Reshaping a minibinder against a bacterial FeoA-like protein

A phenylalanine sat beside a leucine on a loop of the target, a bacterial ferrous iron transporter FeoA-like domain-containing protein. The site ran from this hydrophobic pair across neighboring strands to a helix, and the binder facing it was a helical protein of 80 residues. Every structure and outcome here came from computation, and none was measured.

Target sequence: MCLLHMKVGEMACIDALNVNSELKKRLNALGFIRDTNICIKNFGLFKSTVQVMINHSFIALRKSEASLIEVHKI

Starting binder sequence: MDPKLIRQIISDASFVVRVAYSSKEGDEFAERLNKMPTREALRSVLAMFERLENDGVKLMPGSQDQFDLVKRVVEELLAQ

A model of the two together, with the target as the first chain:
Amino acid sequence: MCLLHMKVGEMACIDALNVNSELKKRLNALGFIRDTNICIKNFGLFKSTVQVMINHSFIALRKSEASLIEVHKI
Amino acid sequence: MDPKLIRQIISDASFVVRVAYSSKEGDEFAERLNKMPTREALRSVLAMFERLENDGVKLMPGSQDQFDLVKRVVEELLAQ
Repeated sequence: MCLLHMKVGEMACIDALNVNSELKKRLNALGFIRDTNICIKNFGLFKSTVQVMINHSFIALRKSEASLIEVHKI
Repeated sequence: MDPKLIRQIISDASFVVRVAYSSKEGDEFAERLNKMPTREALRSVLAMFERLENDGVKLMPGSQDQFDLVKRVVEELLAQ
């Protein structure tokens, strides 16, 4: 399933990043790597962003980026 | 003004401050905004965002989108 379809408060595990190489590099540097756990913290104004916690950091992802991140619920 | 919209604006604005500066500054900003009359809070958001720009803060694309959208919505509300 994609990250965009998770619910607030759910824990997810990253399966794949289907994003362009530039974004993939930036996300990898922030810890968005296969098998990493993330927590869904909130959705932004008009559901424009997905706000997550990963490795003790808060990151806001664009809706379009979140739709390209494959996860499974844990 | 719609209270749900105002709460979401404050939430997003404070999140931008958290990632730009620190969790403490973001939390303190949200607390201050919640104690103000609504229009004053909206003006304070614009002032804080101007500070971010003047400080040259670089935001990840998602947080830049939060910044841009919040700013536009606040400006529209204040123009009413």

The loop pair was the target's L45 and F46, and its strands contributed T49, Q51, F58, I59, A60 and R62. The binder met them mainly with helices 1 and 4. In each round, a script made substitutions in the best design so far, and the variant was compared with that design.

Round 1. Q8L changed a glutamine in binder helix 1 that rested against the target's L45. The variant was predicted to bind more weakly. Binder L8 still touched that leucine, while elsewhere binder S63 gained a backbone hydrogen bond with target A60 and binder Q66 lost contact with target T49. The contacts gave no clear explanation, but pairing one leucine with another was evidently no guarantee of a gain.

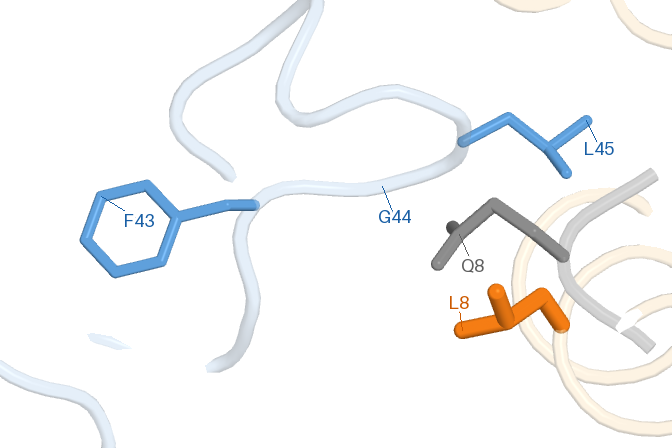
Q8L near target F43, G44 and L45, with the old side chain gray, the new one orange and target residues blue. Here and below, any dashes link polar atoms that lie close in one sampled model; some don't hold up in repeat predictions, and the text doesn't count them.

Round 2. P61K+G62V+D65M+Q66H rewrote the start of binder helix 4. P61 had leaned on target R62, D65 had formed a salt bridge with it, G62 had grazed the strand around it, and Q66 had touched target T49. Predicted binding was far weaker, and the complex could not be modelled reliably. Losing the salt bridge or crowding the glycine's position could have been responsible, but the effects could not be separated.

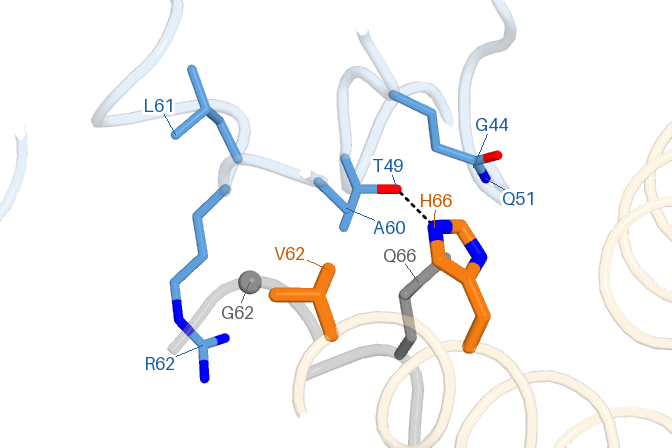
Q66H and G62V beside target T49, Q51, A60 and R62.

Round 3. L69E replaced a helix 4 leucine that lay against target L45 and F46. This design was predicted to bind far more weakly, with no dependable placement on the target. A carboxylate is costly to remove from water, and the hydrophobic loop pair probably offered it nothing in return.

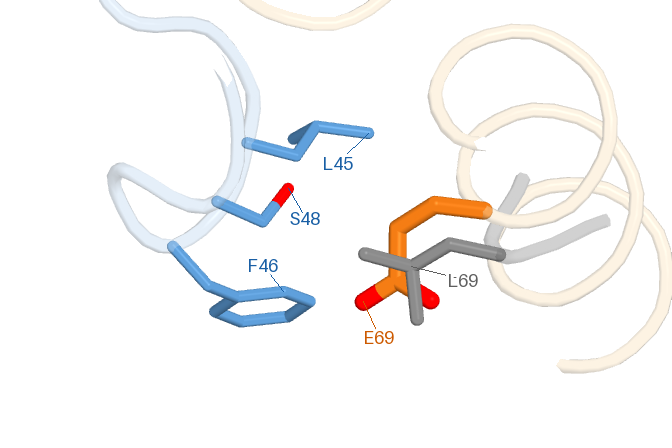
L69E beside target L45, F46 and S48.

Round 4. I9Y+D12Q+V19F+M60W altered helix 1 and the loop before helix 4. Binder I9 had touched target L45, V19 had brushed F58, and M60 had covered L30 and I59. Binder D12 had sat against target G44, hydrogen bonding to Q51 and the backbone of L45. The prediction was for far weaker binding, and no trustworthy arrangement emerged. Every new side chain was larger, so crowding was plausible, as was disruption of the aspartate's hydrogen bonds.

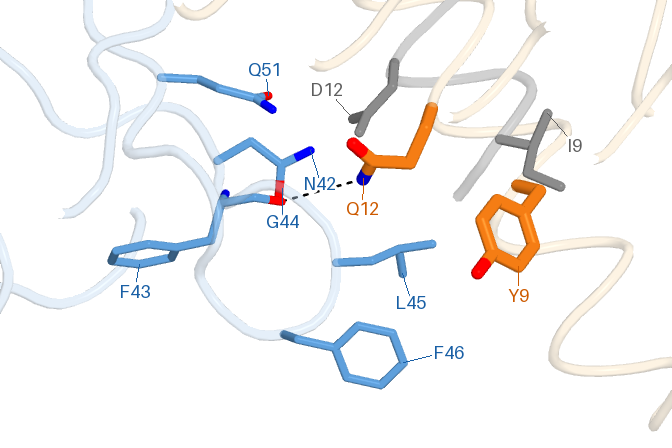
D12Q and I9Y near target G44, L45, F46 and Q51.

Round 5. F15L exchanged the helix 1 phenylalanine that spanned target Q51, F58, I59 and A60. On its own, it made the design bind far more weakly in the prediction. The leucine reached Q51 and F58 but no longer I59 or A60. This patch seemed to need the breadth of the flat ring, which a smaller, branched side chain could not supply.

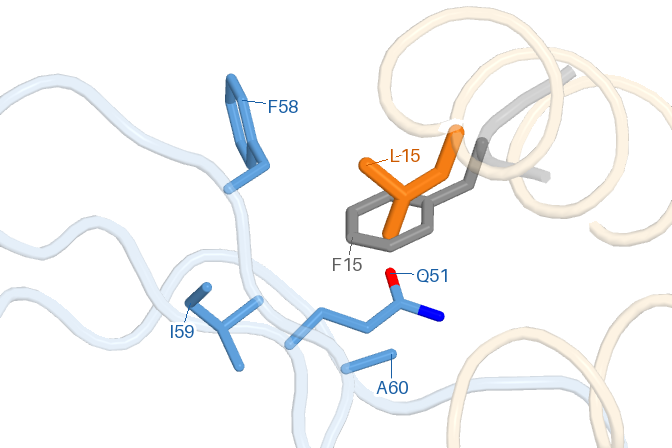
F15L over target Q51, F58, I59 and A60.

Round 6. M60Q changed the binder's loop methionine, which had rested on target L30 and I59. The variant was predicted to bind more tightly and became the best design so far. The glutamine left I59, stayed against L30 and formed a hydrogen bond with target R26. It probably suited this mixed surface because its carbon stem could pack while its amide engaged a polar neighbor.

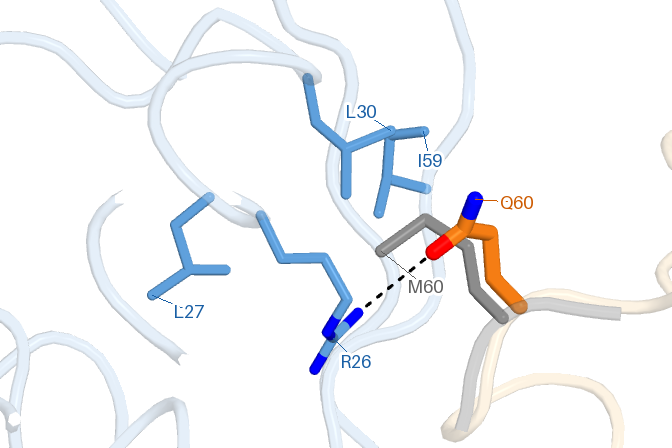
M60Q near target R26, L27, L30 and I59.

Round 7. K35R swapped one positive residue for another in binder helix 2, where the lysine had no lasting contact with the target. Predicted binding was about the same, and the substitution was not kept. The arginine also stayed clear of the interface.

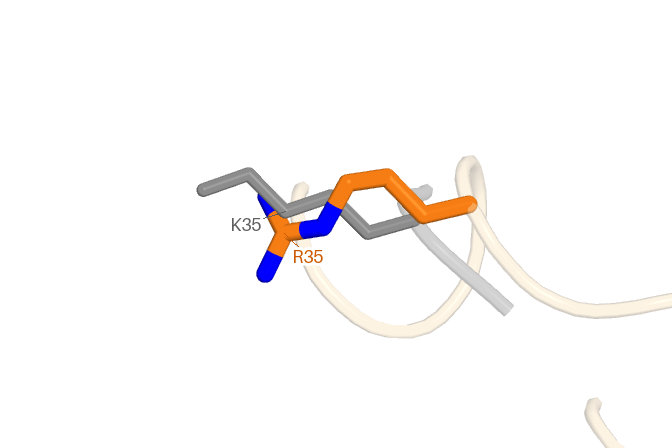
K35R, with no target residue close enough to be drawn.

Round 8. F15L+P61L combined substitutions in helices 1 and 4. Binder F15 had covered the target's strand patch, and P61 by now rested on target R26. The pair was predicted to bind far more weakly. Binder L15 again missed target I59 and A60, and binder L61 touched target L30 as Q60 lost it. New hydrogen bonds, from binder G62 to target A60 and from binder Q66 to target T49 and Q51, did not compensate. Given round 5, removing the ring was probably enough to explain the loss.

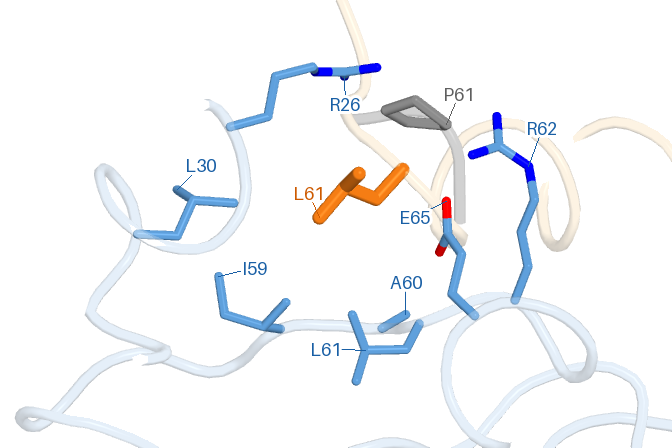
P61L near target R26, L30, I59 and R62.

Round 9. L52I changed a residue in binder helix 3 that had no sustained contact with the target. Weaker binding was predicted. The isoleucine made no such contact either, so the interface did not explain the result.

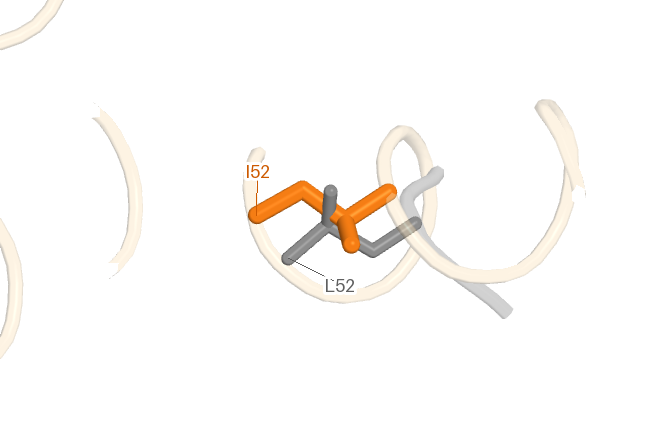
L52I, with no target residue near enough to show.

Round 10. V16I+K24R+E25R+K35R changed one position in helix 1 and three in helix 2, none in steady contact with the target. The design was predicted to bind more tightly, and all four were carried forward. The new side chains also stayed off the target, although binder Q66 gained hydrogen bonds to target T49 and Q51. An indirect effect on helix packing or overall charge was possible. K35R alone had made no difference, and no single substitution could be credited.

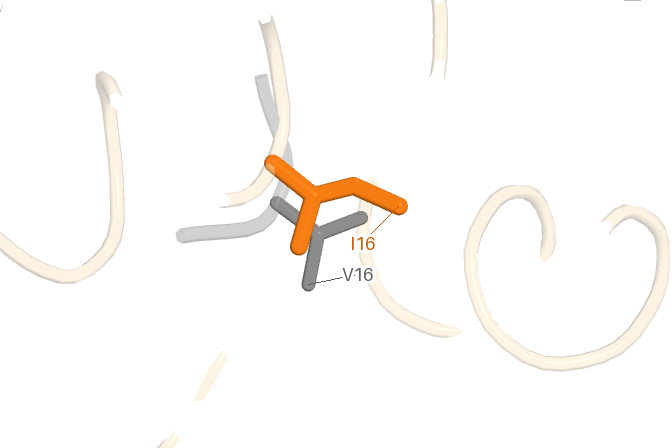
V16I, with no target residue within drawing range.

Round 11. I9L+F15H+Q60M+V70I altered four interface positions. Binder I9 and V70 had touched target L45, F15 had lain on Q51, F58 and A60, and Q60 had touched L30. Far weaker binding was predicted, with no convincing docked structure. The smaller, more polar histidine was a likely contributor, given round 5, but the set also undid the favorable M60Q.

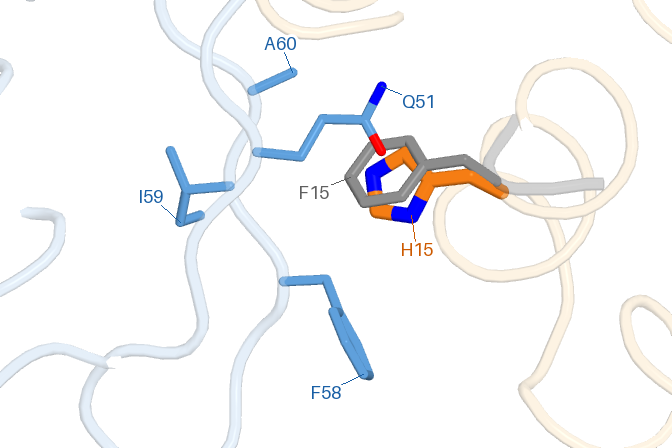
F15H facing target Q51, F58, I59 and A60.

Round 12. G26A+Q66I changed a helix 2 glycine with no steady target contact and the helix 4 glutamine that hydrogen bonded to target T49 and Q51. This variant was predicted to bind more tightly and became the best design so far. Binder I66 packed against those same residues, binder A26 stayed off the target, and V70 lost contact with target L45. Isoleucine may have fitted the carbon-rich parts of these polar side chains, or alanine may have steadied its helix. Neither was tested alone.

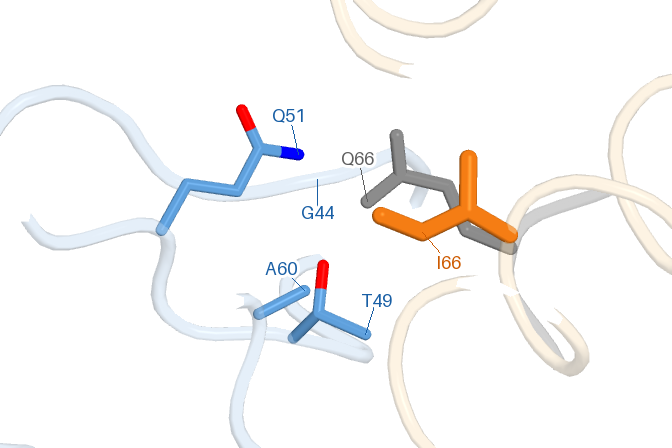
Q66I beside target G44, T49, Q51 and A60.

Round 13. G62Y replaced the helix 4 glycine that only skimmed target T49, A60 and R62. The design was predicted to bind far more weakly. The tyrosine packed against target A60, L61, R62 and E65 and hydrogen bonded to E65, while binder V70 regained target L45. However, binder Q60, P61 and D65 lost their packing on target L30, R26 and R62, respectively. The ring probably wedged this end of the helix away, costing more than its own contacts were worth.

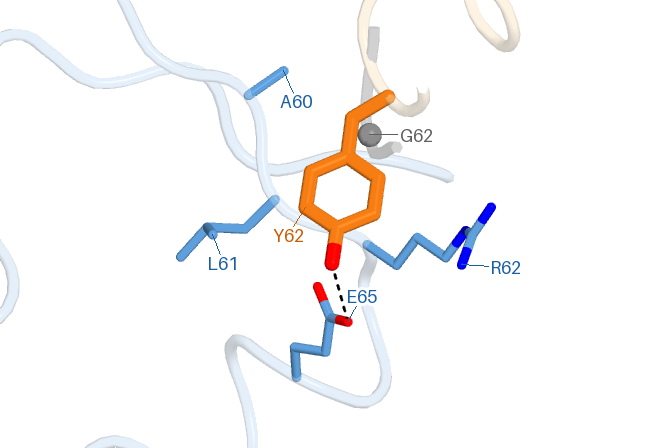
G62Y against target A60, L61, R62 and E65.

Round 14. Q8A+D12E changed two helix 1 residues facing the target's loop. Binder Q8 had touched target L45, and D12 had packed on G44 and hydrogen bonded to Q51 and the L45 backbone. Predicted binding was weaker. The glutamate kept those interactions and also packed on L45, but the alanine scarcely reached it, and binder I9 and V73 lost target L45 and F46, respectively. The longer acid may have displaced the loop, or the shorter alanine may have left it less supported.

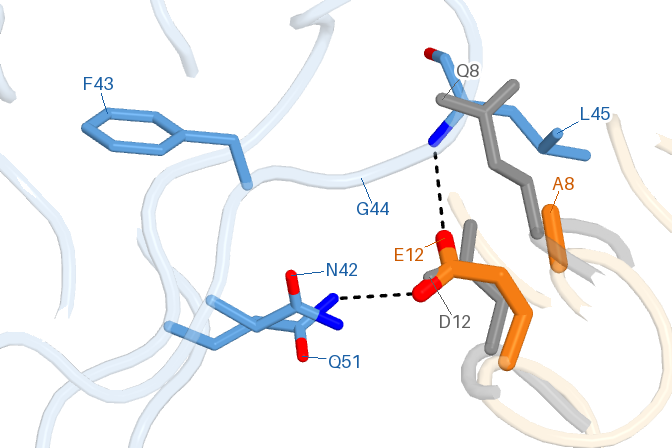
D12E and Q8A near target N42, G44, L45 and Q51.

Round 15. F15I+S63L replaced the helix 1 ring on the strand patch and a helix 4 serine that lightly touched target A60. The combination was predicted to bind far more weakly. Like leucine before it, binder I15 reached only target Q51 and F58. Binder L63 packed on target A60, while Q60 traded target L30 for a hydrogen bond to the A60 backbone. The missing ring was again the likeliest cause, though S63L could have contributed.

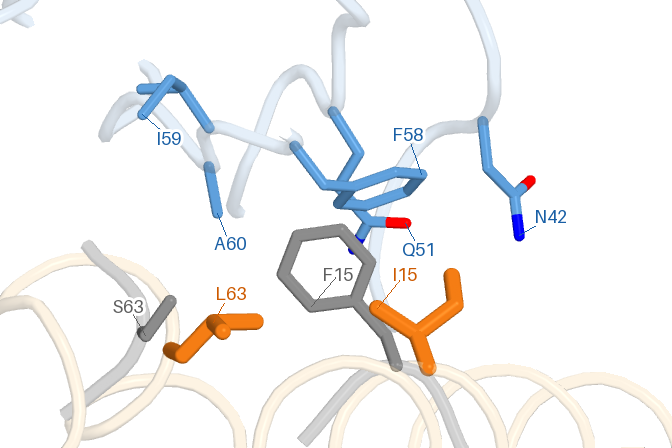
F15I and S63L near target Q51, F58, I59 and A60.

Round 16. L52I+Q60E+I66L+L69D spanned helix 3, the loop and helix 4. Binder L52 had been away from the interface, Q60 had touched target L30, I66 had packed on T49 and Q51, and L69 on L45 and F46. This design was predicted to bind more weakly. Binder E60 added a salt bridge with target R26, but L66 made only glancing contacts. Binder D69 kept target F46 and hydrogen bonded to S48 while losing L45, which binder V70 and V73 now touched and I9 did not. Looser packing and an acid beside the hydrophobic loop probably outweighed the new polar bonds.

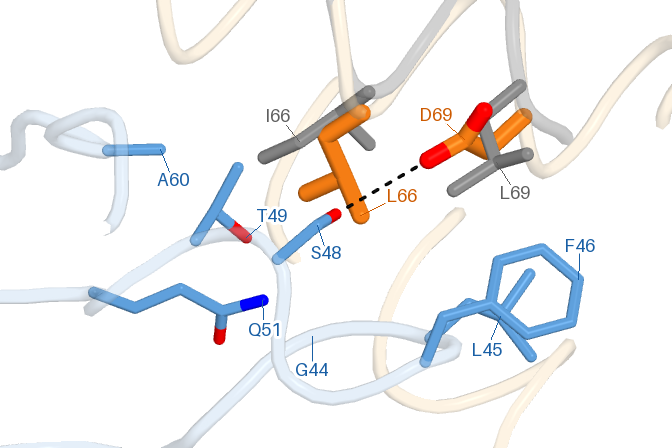
L69D and I66L beside target L45, F46, S48, T49 and Q51.

Round 17. L52I was tried alone again, this time on the design from round 12, where the helix 3 leucine still had no steady target contact. Predicted binding was essentially unchanged, and it was not retained. The isoleucine stayed off the target, so the penalty in round 9 may have depended on the surrounding sequence or on variation between predictions.

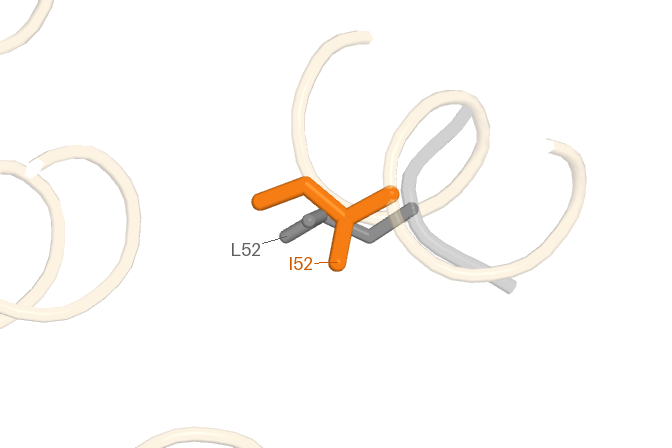
L52I, with no target residue close enough to appear.

Round 18. V19I+P61R+I66Q+L69R changed helices 1 and 4. Binder V19 had packed on target F58, P61 on R26, I66 on T49 and Q51, and L69 on the loop pair. The variant was predicted to bind about as tightly as before and was not adopted. Binder I19 extended to target I59, Q66 restored its hydrogen bonds, and S63 gained hydrogen bonds to target A60. Binder R69 packed on target F46 and hydrogen bonded to S48, its long stem perhaps standing in for leucine. Binder R61 brought positive charge close to target R26 and R62, so gains and losses may have cancelled.

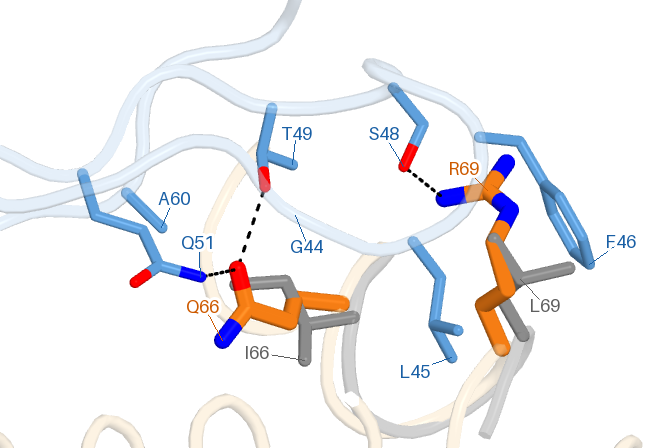
I66Q and L69R beside target F46, S48, T49 and Q51.

The best design overall came from round 12 and carried V16I+K24R+E25R+G26A+K35R+M60Q+Q66I. It was predicted to bind far more tightly than the starting design, with a confidently modelled interface.

Final binder sequence: MDPKLIRQIISDASFIVRVAYSSRRADEFAERLNRMPTREALRSVLAMFERLENDGVKLQPGSQDIFDLVKRVVEELLAQ

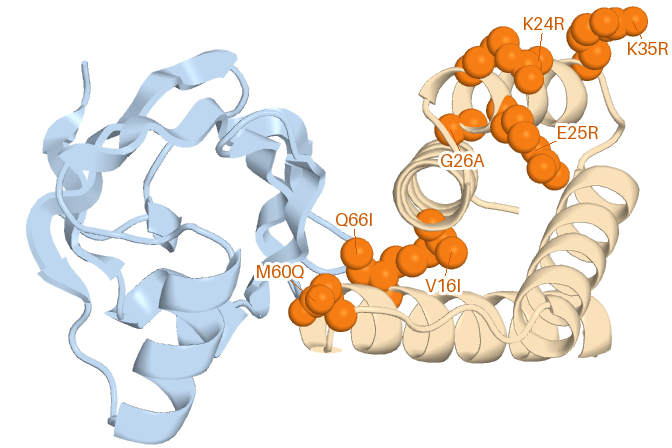
The whole final complex, with the target pale blue, the binder pale orange and side chains that differ from the start as orange spheres.

The predictions favored, most clearly, a phenylalanine at binder position 15, spread over target Q51, F58, I59 and A60 and accompanied by binder R18 and V19 on F58. Every variant lacking that ring fared far worse. Around target L45 and F46, the favored design kept binder L5, Q8, I9, L69 and V73 for packing, with the short D12 hydrogen bonding to the loop backbone and target Q51. It also had a hydrogen bond from binder S11 to target N42.

Across the rest of the site, the predictions favored glutamine over methionine at binder position 60, beside target L30, although its hydrogen bond to target R26 did not persist. They favored keeping glycine at binder position 62, and the best design retained D65 paired with target R62. Isoleucine at binder position 66 suited target T49 and Q51, though glutamine remained workable.

The predictions argued against smaller side chains at binder position 15, bulk at 62 and an acid at 69, where arginine was tolerated alongside other substitutions. New contacts were no reason to favor a substitution when they came at the expense of the packing already in place.